Student: How does a binder grip a site made largely of loops, where amides, arginines and exposed backbone surround only a little nonpolar surface? The target is a CoA-binding domain-containing protein from Pseudomonadota.

Its sequence is: MTDDDIYEALQSARRIALVGASANPARPSHRVMHFLLNAGYDVVPVNPGLAGQNLLGQEVVARLSDIKGHVDMIDIFRAPEHVPQVVTEALAKFPDLSTIWMQLGVVHEEAAREARERGVTVIMDRCPAIEYPRLMS

The starting minibinder, of 68 residues, is: SAAMAAEQRRIKERYMRRADGLDEAALQRWKRENAEEARKELRAVAEKYGYTDFDWDSEDPDDLFLVN

Computed backbone of the complex, before any changes:
Amino acid sequence: MTDDDIYEALQSARRIALVGASANPARPSHRVMHFLLNAGYDVVPVNPGLAGQNLLGQEVVARLSDIKGHVDMIDIFRAPEHVPQVVTEALAKFPDLSTIWMQLGVVHEEAAREARERGVTVIMDRCPAIEYPRLMS
Amino acid sequence: SAAMAAEQRRIKERYMRRADGLDEAALQRWKRENAEEARKELRAVAEKYGYTDFDWDSEDPDDLFLVN
């Protein structure tokens, strides 16, 4: 994974599914969602416990399969043990998915290998709110 | 689903009526103290609709009781 891979992922994305969304402003997933919206991305927050509620102006869905239309990137804020299920659902739902992005502290090598075998760019242990200002200025 | 969201909303509203009138500090303590029981109810609803792979134990108390 190189800076060129990260730049291309951020530059080409339009619609991002954010898995592990939270309404608590102190949580990283909330801060990153706010950042991505301000950067101009369309963001779909995913959390079964918040389904149907409004978060930062966006309706929350319970799971990836409830999202209507295409998604370019999955941004994953869940503990590593939940990553394989998220990746499996994402690959099944979005045939044109470009990127799976695992947040800071989120790493799962086997799930990453599965996604890469399907031609998906996988970024691990990184935060878009850190990489975007560094690469997209 | 819309049906699941409606059931969860009813549960959250029932809990939040019990917290009516608490100041901010008391409300935060109340949410932490009641989070485990609320998780059990919200999980049961999610499982009824086929959502069995969600980590309810990690869910933030503010998210457990959100109704907007």

Tutor: Polar groups give up water when buried, so they need well-placed partners in return. Every structure and effect described here comes from a computed prediction of the interface, not from measurement. Each variant is built on, and compared with, the best design so far: the incumbent.

Student: Consider V67F, at a binder loop valine that just grazes target Q53. Does it raise, lower or preserve predicted binding?

Tutor: It lowers it, so the starting design stays. The variant cannot be placed reliably on the target. The larger ring may be hard to accommodate, but no contacts are available to confirm that.

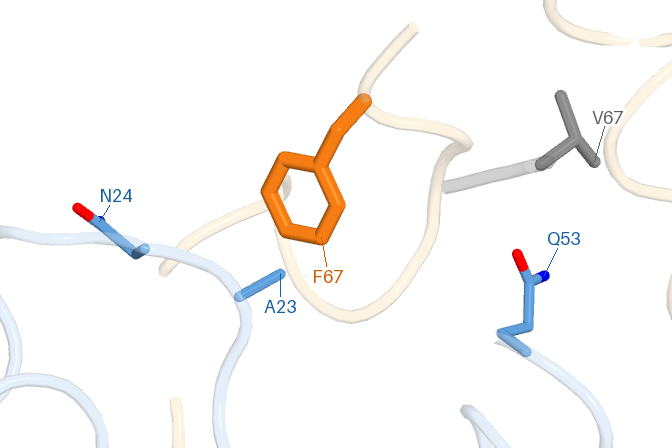
V67F laid onto the earlier design's pose, with the old side chain gray, the new one orange, and target A23, N24 and Q53 blue. The close-ups each come from a single predicted structure, whose polar contacts are dashed; the description keeps to bonds found in a majority of the models.

Student: Binder L66, in the same loop, rests against target L50 and Q53, and its backbone hydrogen-bonds to Q53. Would you expect L66S to destabilise the complex?

Tutor: No, the complex is predicted to be stabilised, and this becomes the incumbent. Serine gives up the packing but keeps the backbone bond and adds its own to Q53. Elsewhere, binder D60 gains a salt bridge with target R27, and binder D62 settles against target N24. Binder D63 loses its packing with target A23, and binder N68 its contacts with target N54. The gain may come from the hydroxyl or from this wider shift.

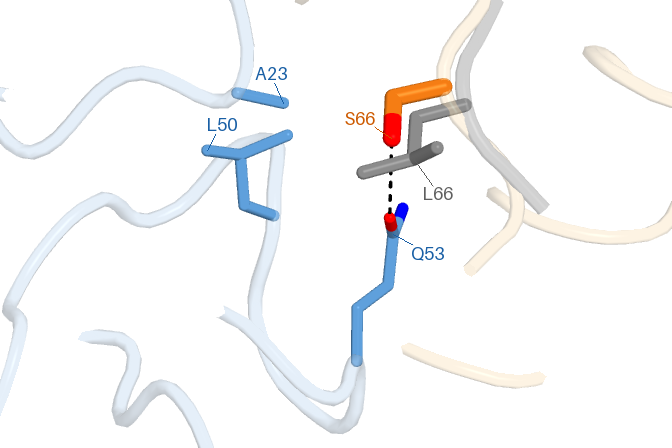
L66S beside target A23, L50 and Q53.

Student: D62, in binder helix 3, touches and hydrogen-bonds to target N24. Does the D62I variant enhance binding?

Tutor: Yes, it enhances predicted binding, and I62 is carried forward. Isoleucine lies against N24 without the hydrogen bond. A branched hydrocarbon may cover this spot more cheaply than a carboxylate, which is costly to strip of water.

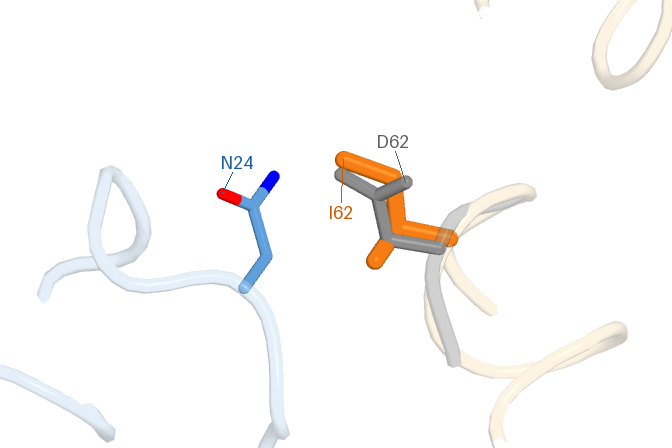
D62I beside target N24.

Student: Rate I62D with S66A as a modification to binding. These binder residues currently lean on target N24 and hydrogen-bond to target Q53, respectively.

Tutor: Harmful, the prediction suggests, so neither is kept. Aspartate trades packing for a hydrogen bond to N24, while alanine retains only the backbone bond to Q53. Undoing the isoleucine probably contributes, but alanine's share cannot be separated.

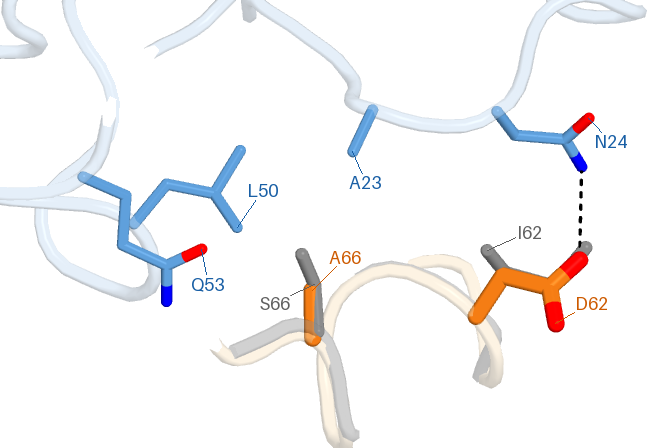
I62D and S66A with target A23, N24, L50 and Q53.

Student: Binder loop residue D53 lies against target Q85. Does D53K raise, lower or preserve binding?

Tutor: It lowers predicted binding sharply, and D53 stays. No dependable bound arrangement emerges. Lysine reverses the charge and lengthens the side chain, and either could matter, though contact with a neutral glutamine does not explain so large a loss.

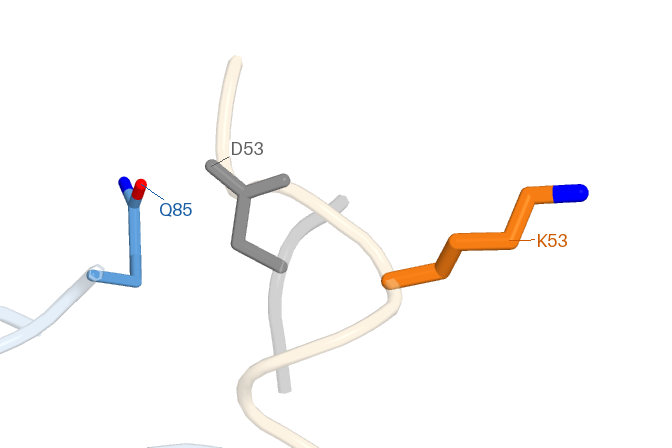
D53K beside target Q85.

Student: Binder S66 bonds to target Q53 through both backbone and side chain. Would you expect going back with S66L to destabilise the complex?

Tutor: No, computed stability stays about the same, and the incumbent keeps serine. Leucine loses those bonds but nestles against target A23, L50 and Q53. Binder I62 and D63 also gain packing with A23, and binder N68 bonds to the backbone of target N54. Packing seems to offset hydrogen bonding. Serine had the advantage when binder residue 62 was aspartate, so the preference apparently depends on its neighbours.

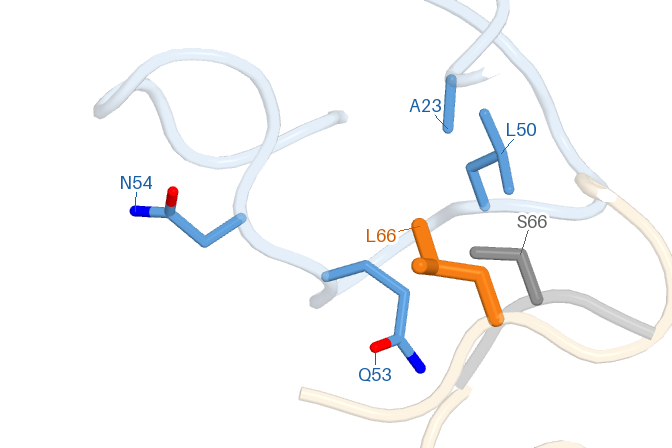
S66L among target A23, L50, Q53 and N54.

Student: Binder loop residue D60 sits against target N24 and R27, hydrogen-bonding to the former and forming a salt bridge with the latter. Does the D60H variant enhance binding?

Tutor: No, it greatly reduces predicted binding and is set aside. Its position on the target becomes uncertain. Histidine is bulkier and mostly neutral, so it probably cannot replace a carboxylate paired with arginine.

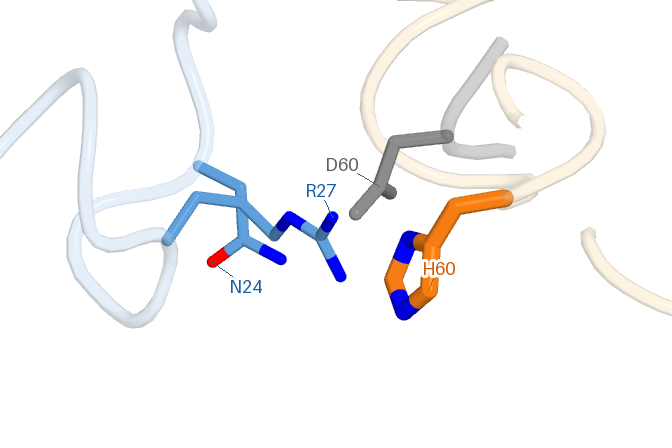
D60H laid onto the earlier design's pose, with target N24 and R27.

Student: K12, in binder helix 1, donates a hydrogen bond to the backbone of target G49. How would you rate K12R for binding?

Tutor: It is predicted to be harmful, so lysine remains. Arginine makes the same bond, so the contacts alone don't explain the drop. Its broad guanidinium group may fit less comfortably than lysine's compact amine.

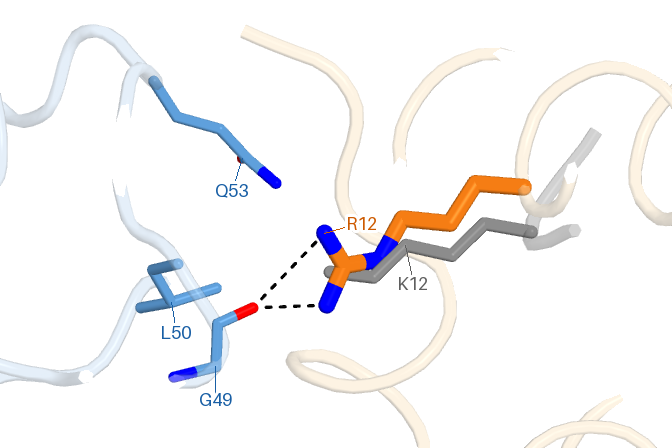
K12R near target G49, L50 and Q53.

Student: Consider Q8M with Y15L, both in binder helix 1. Q8 only brushes target P48 and G49, and Y15 has no lasting target contact. Does the pair raise, lower or preserve binding?

Tutor: It raises predicted binding greatly, and both mutations enter the incumbent. M8 presses against G49, while L15 still makes no consistent contact. Flexible, nonpolar methionine plausibly suits the backbone that glycine leaves exposed. Leucine might help the binder's own fold, however, so neither gets sole credit.

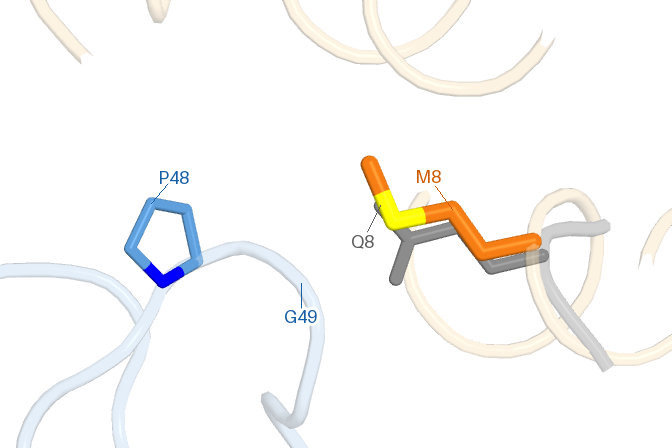
Q8M beside target P48 and G49.

Student: Binder loop residue E59 hydrogen-bonds to target N47, and its neighbour D60 engages target N24 and R27. Would you expect E59R with D60L to destabilise the complex?

Tutor: Yes, severe destabilisation is predicted, and the incumbent stands. The variant finds no trustworthy placement. Removing both acids and adding a positive charge probably suits this arginine-bearing patch poorly, though the blame cannot be divided.

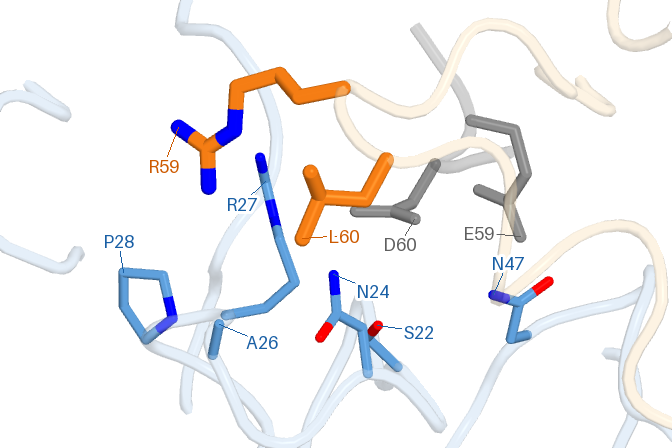
E59R and D60L laid onto the earlier design's pose, with target residues including N24, R27 and N47.

Student: Binder K12 bonds to the backbone of target G49, and binder E59 to target N47. Does the variant combining K12M and E59H enhance binding?

Tutor: No, expected binding falls a long way, and neither is adopted. The bound geometry is unresolved. Methionine has roughly lysine's reach but cannot donate its hydrogen bond, and histidine may not substitute for glutamate. Either or both could be responsible.

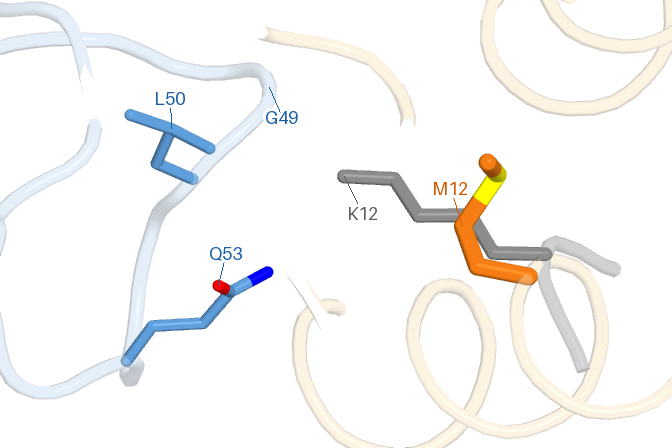
K12M near target G49, L50 and Q53.

Student: Rate E59V alone, replacing the binder glutamate that bonds to target N47.

Tutor: Harmful to predicted binding, so E59 is retained. Valine hardly reaches N47. In binder helix 1, M4 and M8 lose their packing against target P48 and G49, respectively, and binder D53 swaps packing with target Q85 for a backbone hydrogen bond. Glutamate's length and polar tip may help seat the surrounding interface.

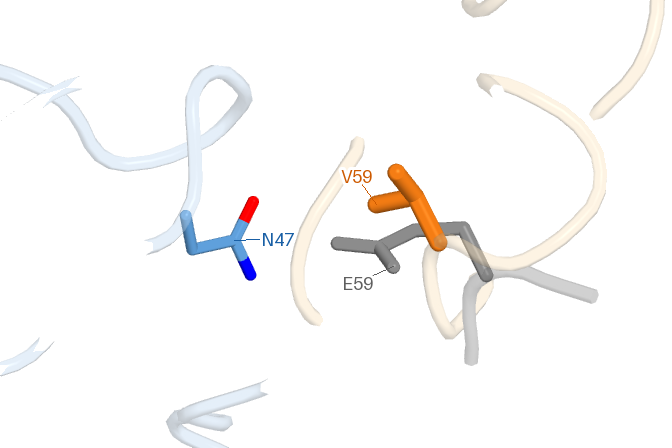
E59V beside target N47.

Student: Take I62D by itself, where the binder's isoleucine rests on target N24. Does it raise, lower or preserve binding?

Tutor: It lowers modelled binding, and isoleucine stays. Aspartate both touches N24 and hydrogen-bonds to it, so an extra bond need not mean a better design. The cost of dehydrating a charge, or of crowding it near binder D60 and D63, may outweigh the bond.

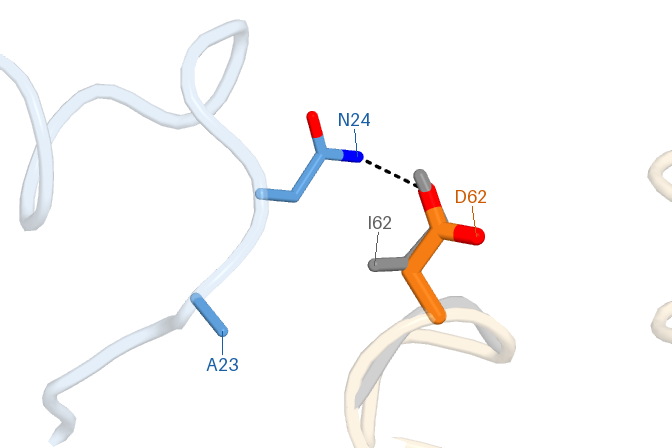
I62D with target A23 and N24.

Student: In a binder loop, G50 skims target R63, while Y51 lies against target A62 and R63 and hydrogen-bonds to target D66. Would you expect G50A with Y51R to destabilise the complex?

Tutor: Yes, the predicted destabilisation is large, and both are dropped. A50 has no persistent contact. R51 still touches R63, bringing positive charges together, but no longer engages A62 or D66. Binder M4 also loses its packing with target P48. Repulsion and the missing tyrosine contacts are plausible causes, although replacing glycine could also strain the loop.

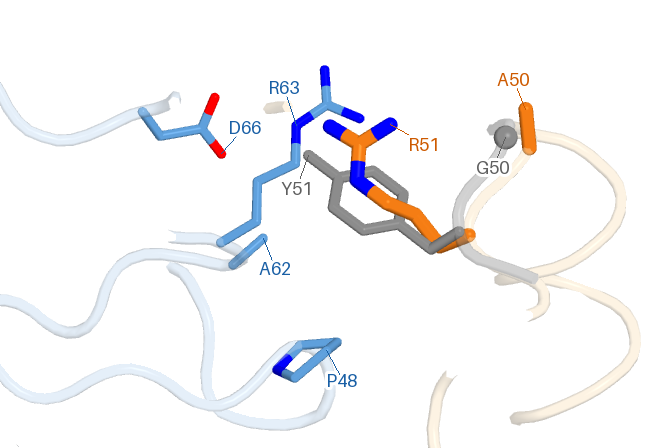
G50A and Y51R with target P48, A62, R63 and D66.

Student: Does the K12A variant, which shortens the binder side chain bonded to the backbone of target G49, enhance binding?

Tutor: No, it reduces predicted binding drastically, so K12 stays. No convincing complex results. Alanine can neither reach the carbonyl nor donate a side-chain bond, which suggests that lysine acts as an anchor.

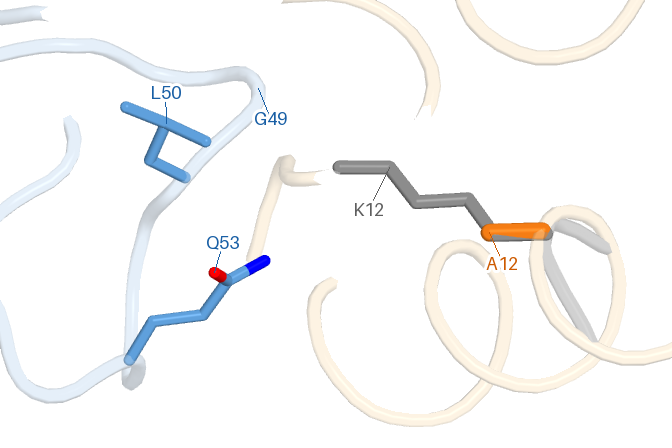
K12A laid onto the earlier design's pose, with target G49, L50 and Q53.

Student: Rate K12R together with S66R. The existing binder residues bond to the backbone of target G49 and to target Q53, respectively.

Tutor: Most likely neutral for predicted binding, leaving the incumbent unchanged. R12 keeps the G49 bond. R66 keeps the bonds to Q53, lies along target A23 and L50, and bonds to the backbone of target N54. Meanwhile, binder M4 loses its packing with target P48, and binder N68 its backbone bond to Q53. Since K12R alone is unfavourable in an earlier incumbent, R66 may be compensating, but it is not tested alone.

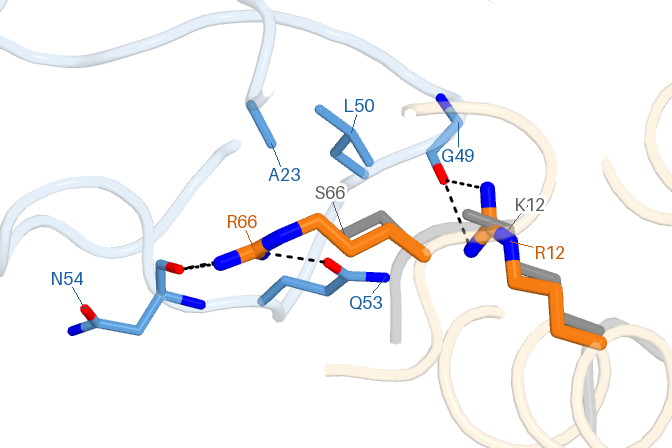
K12R and S66R with target A23, G49, L50, Q53 and N54.

Student: Consider D60T, at the binder aspartate that bonds to target N24 and pairs with target R27. Does it raise, lower or preserve binding?

Tutor: It lowers computed binding steeply and is not kept. Where the variant would sit is unclear. Threonine is small and polar but uncharged, so the loss points to a need for the carboxylate, consistent with the histidine and leucine variants.

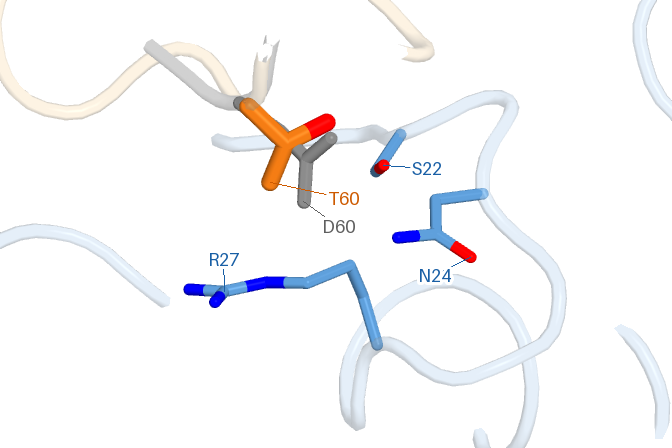
D60T laid onto the earlier design's pose, with target S22, N24 and R27.

Student: Which design is best overall?

Tutor: The incumbent carrying Q8M, Y15L, D62I and L66S. Its interface is modelled with confidence, and it is predicted to bind far better than the start.

Its sequence is: SAAMAAEMRRIKERLMRRADGLDEAALQRWKRENAEEARKELRAVAEKYGYTDFDWDSEDPIDLFSVN

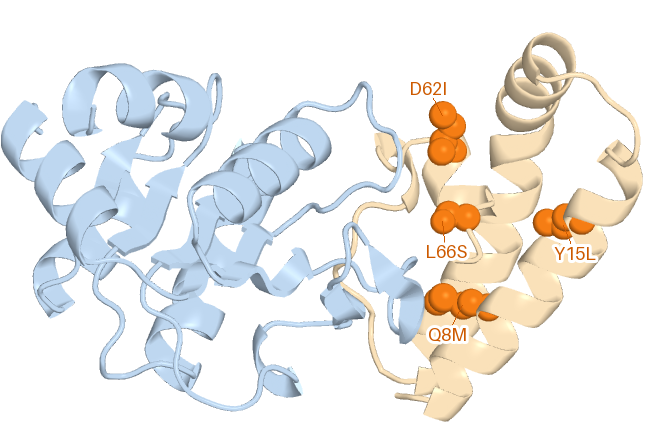
The whole final complex, with the target pale blue, the binder pale orange, and side chains that differ from the start as orange spheres.

Student: What does this target want from a binder?

Tutor: The predictions favor specific polar anchors: binder D60 against target R27 and N24, binder K12 at the backbone of target G49, and binder E59 at target N47. They also favor keeping binder D53 beside target Q85, and probably binder Y51 against target A62, R63 and D66.

Around these they favor nonpolar cover, with binder I62 on target N24 and binder M8 on target G49, the latter supported only together with L15. Binder position 66 is more permissive, accepting serine's hydrogen bonding or, alongside I62, leucine's packing. Binder M4, F54, D55, W56, D63 and N68 also line the modelled interface, but their preferences are untested.

The predictions argue against removing the acids at binder positions 53, 59 and 60, putting aspartate back at 62, replacing K12 or placing phenylalanine at 67. Less certainly, they also argue against facing target R63 with another positive charge.